Side-chain substitutions in a minibinder against an archaeal TrmB-domain protein

The target, an archaeal transcription regulator TrmB N-terminal domain-containing protein, was represented by this sequence: MRKGGAFCETYGKSIRNTVLEYLLENQALDFAVGDMAREVKISRPKAYEIIGELEKKGFVAKSRIIGKTQLYLLNKTNPRAKLLMKSFKECLRLVAEEHLDNHAHSAVQSSRAGLAYAKSI

The starting binder was a 92-residue helical minibinder: SKEDEERLAELAEILEAQFSDYIALRKKIRAAGKLTEAQKQGLERQRAKFLEKLAEFESIAARVGLDKADDAVYKFKEYVLLMDYIAEELQQ

The site was largely helical. Helix 3 of the binder laid L82 and Y85 along a target surface formed by L92, V95 and A96 and bordered by K89 and R93. Binder Y74 and E78 faced a more polar region, comprising the target's N-terminal residues together with E21 and E25, while binder D67 and D70 paired with target K41. Helix 1 of the binder covered target H99, L100 and H103.

All structures and effects on binding described here were computed predictions, not laboratory measurements. Each design was made from, and compared with, the best one so far, termed the working design. Residues belong to the binder unless assigned to the target.

The first design combined K68E and L81A, and its predicted binding was far weaker than that of the starting binder. In helix 3, K68 had rested against target I121 and L81 against target E25. The variant could not be placed reliably on the target, and the charge reversal could not be separated from the loss of leucine's bulk. Neither was kept.

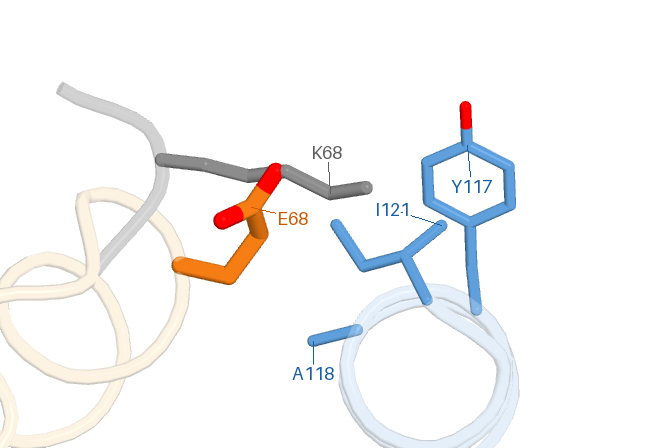
K68E beside target Y117, A118 and I121, with the old side chain in gray, the new one in orange and target residues in blue. Dashes in these pictures mark polar contacts in a single prediction; the text counts only contacts that most of the models share.

A9T and D67K, placed together in the working design, appeared unfavorable to predicted binding. In helix 1, A9 had only grazed target Y117 and I121, whereas threonine met target A118. In helix 3, lysine gave up the salt bridge from D67 to target K41 and found no stable partner. Losing that charge pair was a plausible cause, although neither substitution was tested alone.

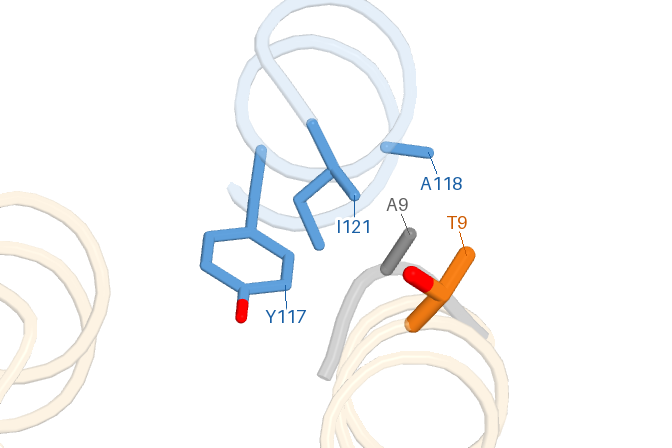
A9T with target Y117, A118 and I121.

The E78M design showed greatly reduced binding in the prediction. E78, in helix 3, had lain against target G5 and hydrogen-bonded to the backbone of target A6. With methionine, no dependable binding geometry emerged. A carboxylate accepts backbone hydrogen bonds far better than a thioether, so glutamate may have helped to position the target's N-terminal segment.

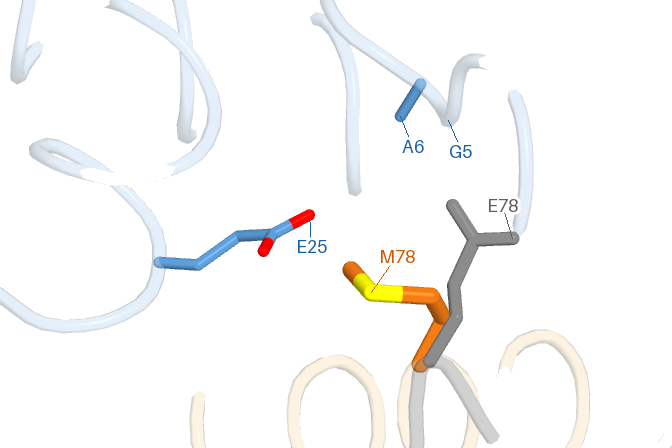
E78M with target G5, A6 and E25.

Y85E was predicted to render the binder much less potent. The helix 3 tyrosine had lain across target K89, R93 and A96, and the glutamate variant had no reliable placement. Although two of those neighbors were basic, they probably served here as a packing surface, their long aliphatic stems suiting a ring better than a carboxylate.

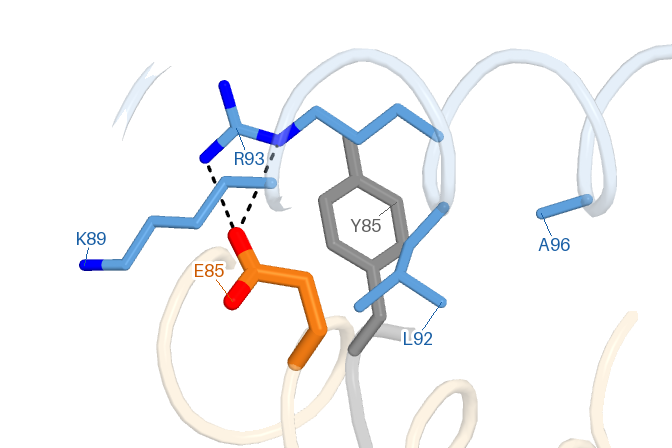
Y85E with target K89, L92, R93 and A96.

Introducing Y74H with E78F gave looser modelled binding. Y74, in helix 3, had hydrogen-bonded to target E21, E25 and the G5 backbone; histidine kept the E25 bond and engaged the target K3 backbone. Phenylalanine reached target L92 and V95 but surrendered the bond from E78 to target A6. That loss echoed E78M, though this pair could not apportion the penalty.

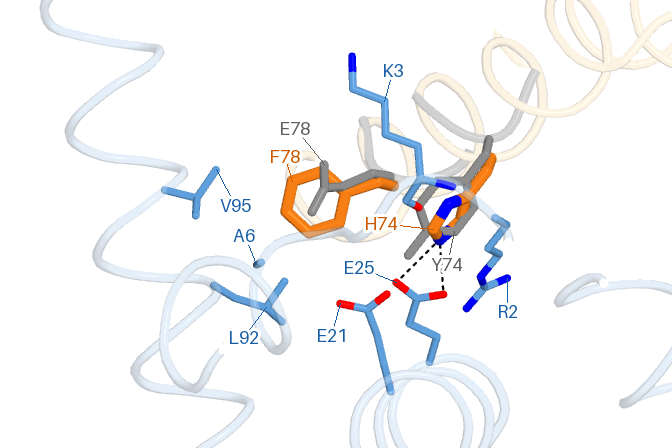
Y74H and E78F with target R2, K3, A6, E21, E25, L92 and V95.

The next design carried L66S and I86L, and its computed binding was stronger than that of the working design. Loop position 66 made no lasting target contact as either residue. In helix 3, I86 had likewise lacked a partner, whereas leucine settled against target A96 and L100. Leucine branches farther from the backbone and may have fitted this nonpolar patch better, although serine could also have contributed through the loop. Both substitutions were carried forward.

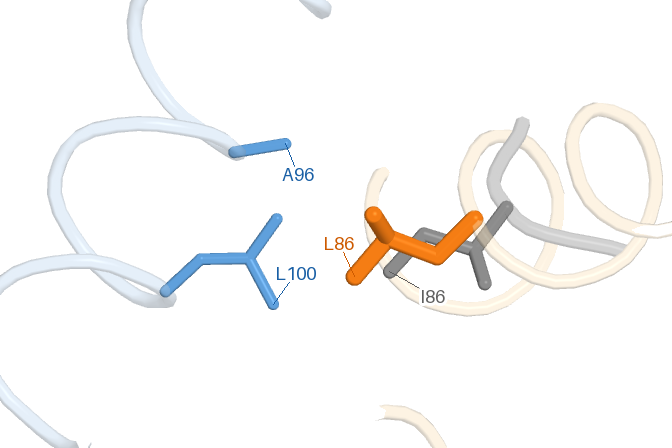
I86L with target A96 and L100.

L81Y seemed strongly unfavorable to predicted binding. Leucine and tyrosine both leaned on target E25, so the contacts did not explain the size of the decline. The larger, stiffer ring may have been difficult to accommodate, and leucine stayed.

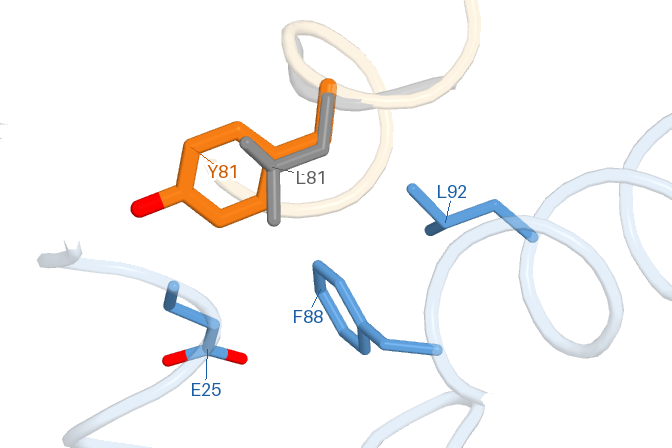
L81Y with target E25, F88 and L92.

The design with K27A and Y74H showed essentially unchanged binding in the prediction. In helix 1, K27 had packed against target L100 and H103 and bonded to their backbones, whereas alanine only brushed L100. H74 bonded to target R2, E25 and the K3 backbone. The binder also shifted, and Y85 and L86 lost contact with target A96. Gains and losses may have cancelled, and neither substitution was adopted.

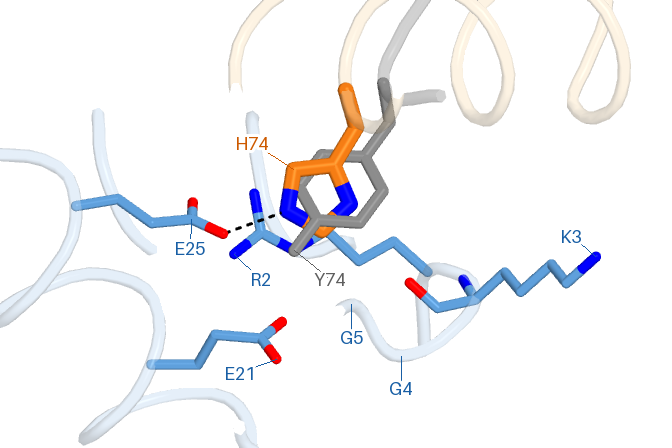
Y74H with target R2, K3, G4, G5, E21 and E25.

E16D and K27E together were predicted to make the binder more potent. In helix 1, E16 had skimmed target S110, G114, L115 and A118, while the shorter aspartate held no consistent contact. E27 kept the packing against target L100 and H103 without lysine's backbone bonds, and Y79 regained a contact with target H99. These modest differences offered no clear explanation. The pair entered the working design.

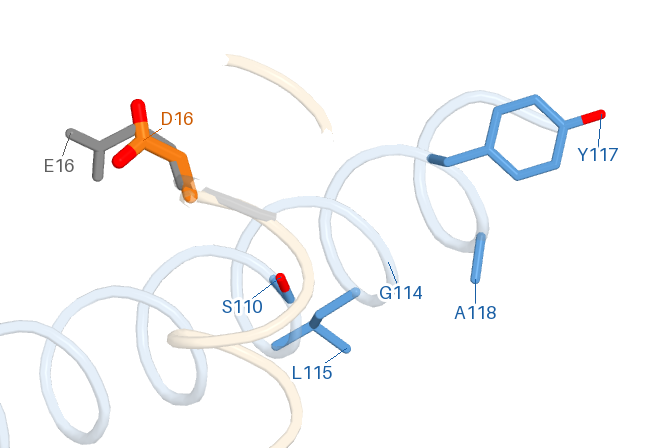
E16D with target S110, G114, L115, Y117 and A118.

When E27R was introduced, modelled binding became much looser. Glutamate had touched both target L100 and H103, but arginine retained only L100. Elsewhere, I23 left target H103, Y85 left target A96, and the salt bridge from D70 to target K41 broke. New contacts at D16 did not compensate, suggesting that the long basic side chain had disturbed the wider interface.

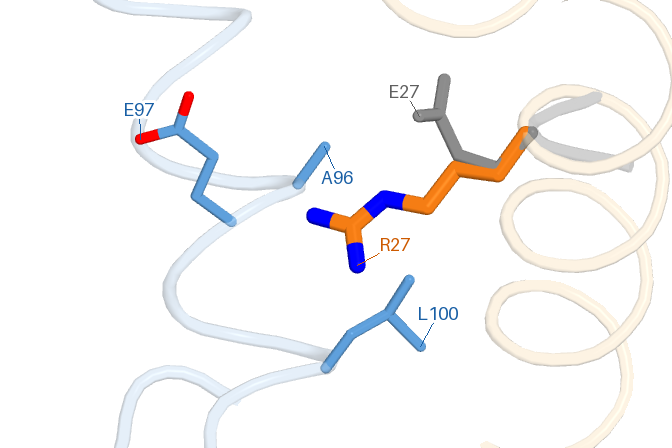
E27R with target A96, E97 and L100, the old binder laid onto the new pose.

The E27Y design was assessed next, and its predicted binding was far weaker than that of the working design. Tyrosine also kept target L100 while losing H103, with the same losses at I23, D70 and Y85. Because a neutral ring reproduced the effect of arginine, bulk or the removal of the acid was a likelier explanation than positive charge alone.

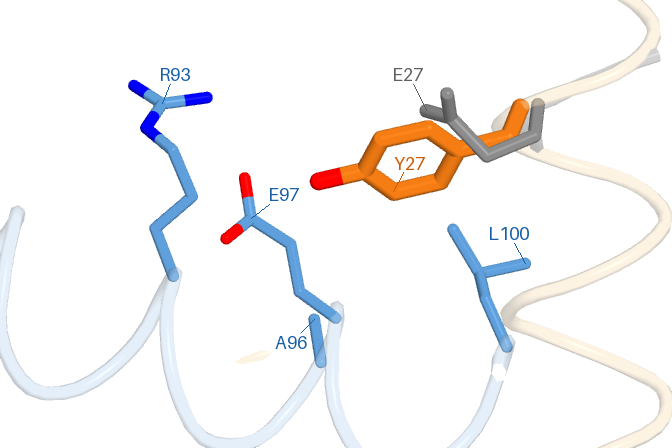
E27Y with target R93, A96, E97 and L100, the old binder laid onto the new pose.

A24M, placed in the working design, appeared detrimental to computed binding. This helix 1 alanine had made glancing contact with target H103. Methionine secured no partner of its own, and nearby E27 lost its contact with that histidine. The added length may therefore have unsettled the local packing without contributing any.

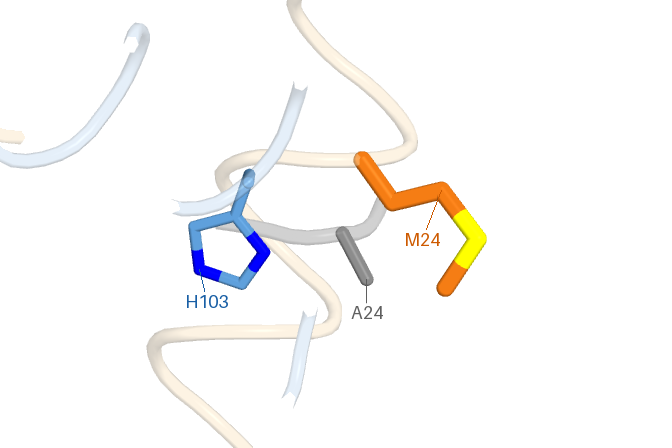
A24M with target H103.

The design combining D71R and L86P showed sharply reduced binding in the prediction. In helix 3, D71 had touched target K3, and L86 had covered target A96 and L100; the variant yielded no trustworthy complex. Proline tends to break helices, and arginine would bring positive charge toward a lysine, so either substitution could have been responsible.

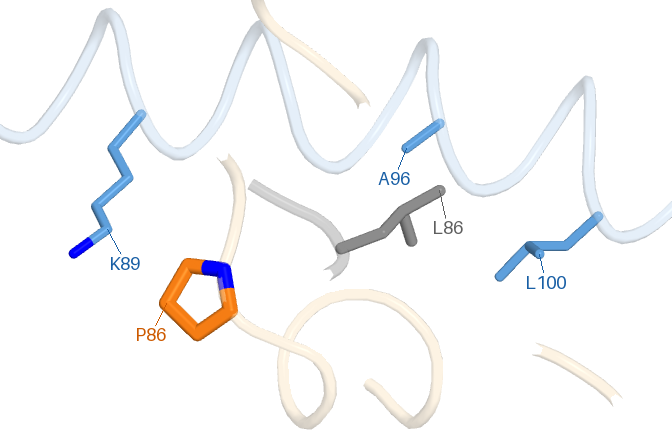
L86P with target K89, A96 and L100, the variant laid onto the earlier design's pose.

Y74R left the binder far less potent in the model. Tyrosine had hydrogen-bonded to target R2, E21, E25 and the G5 backbone. Arginine formed salt bridges with both glutamates but placed its charge close to target R2. Meanwhile, I23 and E27 lost target H103, and D70 lost its bridge to target K41. Repulsion and these distant losses apparently outweighed the new charge pairs.

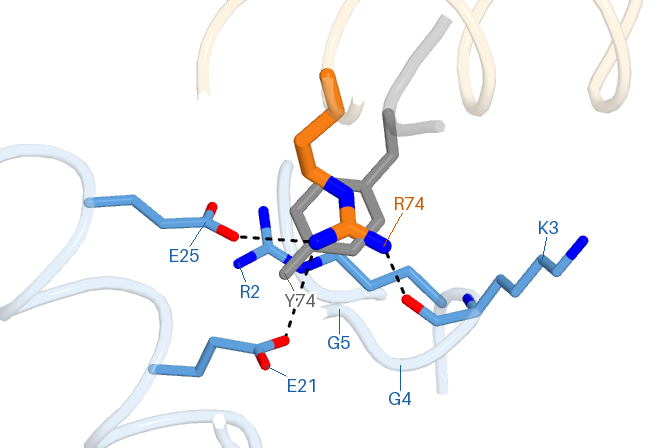
Y74R with target R2, K3, G4, G5, E21 and E25.

Introducing Y74Q produced tighter predicted binding. Glutamine gave up the hydrogen bonds of tyrosine, stayed against target R2 and bonded to the target K3 backbone, while K77 gained a salt bridge with target E39. Arginine had made the same backbone bond, so the benefit more likely came from presenting a compact, uncharged polar group to this region of mixed charge. Q74 was carried forward.

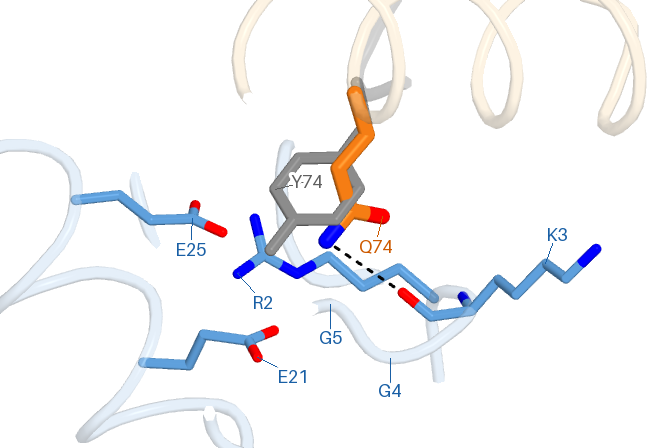
Y74Q with target R2, K3, G4, G5, E21 and E25.

The following design carried Q74H, and its computed binding was stronger than that of the working design. Histidine preserved glutamine's contacts and added hydrogen bonds to target R2 and E25. D71 also bonded to the target K3 backbone, although the K77 salt bridge was lost. An imidazole can both donate and accept hydrogen bonds, which probably suited a place between an arginine and a glutamate. H74 was kept, and its success suggested that E78F and K27A had masked its value earlier, although those backgrounds differed.

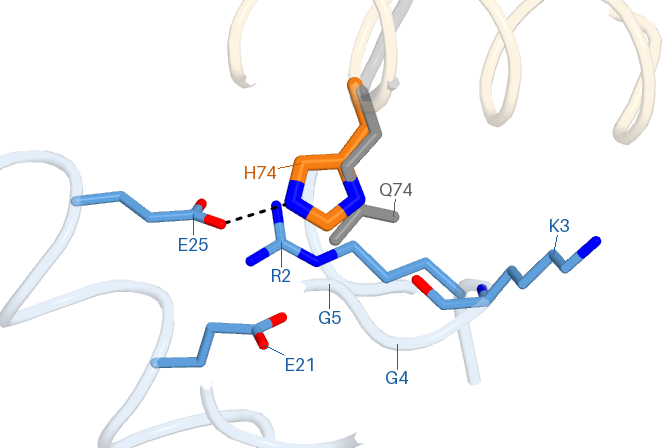
Q74H with target R2, K3, G4, G5, E21 and E25.

S66Y with L81V seemed highly unfavorable to modelled binding. The loop serine had lightly touched target K41, whereas tyrosine found no stable partner. L81 had spanned target E25 and L92, but valine reached only L92. The binder shifted, breaking the bridge from D67 to target K41 and bringing R26 near target R93 and E78 near target E21. These like-charge approaches probably added to the penalty, which could not be assigned to either substitution.

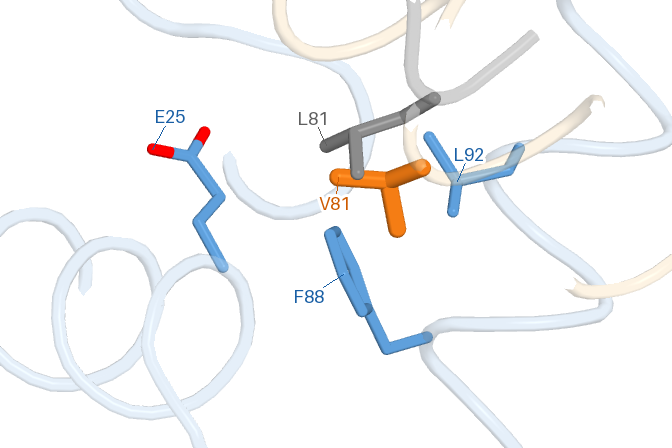
L81V with target E25, F88 and L92.

The design with E27R and L81A showed reduced predicted binding. This time arginine kept glutamate's contacts with target L100 and H103, reached target A104 and bonded to the L100 backbone. Alanine retained target L92 but lost E25. The better-seated arginine may explain why the decline was milder than with E27R alone, though the working design had changed in between. Neither substitution was kept.

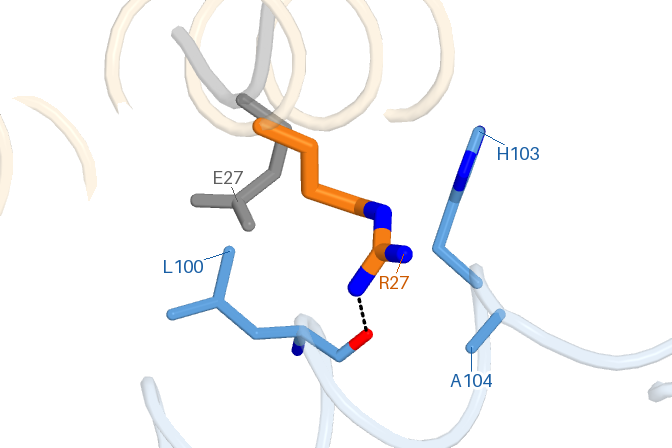
E27R with target L100, H103 and A104.

The best design overall was the one obtained with Q74H. It differed from the start by E16D, K27E, L66S, Y74H and I86L, and was predicted to bind far better, through a confidently modelled interface. Its sequence was: SKEDEERLAELAEILDAQFSDYIALREKIRAAGKLTEAQKQGLERQRAKFLEKLAEFESIAARVGSDKADDAVHKFKEYVLLMDYLAEELQQ

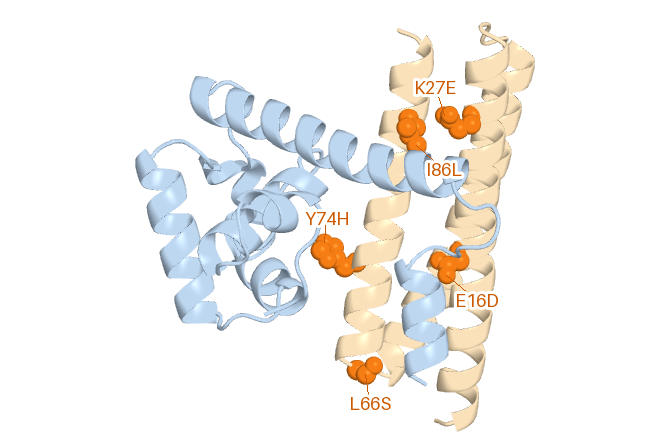
The final complex, with the target in pale blue, the binder in pale orange and side chains that differ from the start as orange spheres.

Taken together, the predictions favored a helix 3 that presented nonpolar and aromatic side chains to the target helix running from K89 to L100. L82 lay on target L92, V95 and A96, Y85 on target K89, R93 and A96, and L86 on target A96 and L100. Leucine was also preferred at position 81, where tyrosine fared poorly, as did each paired design with a smaller residue. Helix 1 completed the surface, with F19, I23 and E27 covering target H99, L100 and H103, and its earlier residues meeting target Y117 and A118.

On the polar side, the predictions favored a compact, neutral hydrogen-bonding residue at position 74, with histidine ahead of glutamine and glutamine ahead of tyrosine, and glutamate at 78 to bond with the target A6 backbone. The best model also retained acids at 67 and 70 opposite target K41 and at 88 opposite target K89, although none was varied alone. The models disfavored arginine at 74, methionine at 24 or 78, arginine or tyrosine at 27, and glutamate at 85. On the less direct evidence of paired substitutions, they also argued against charge reversals at 67, 68 and 71 and against proline within helix 3.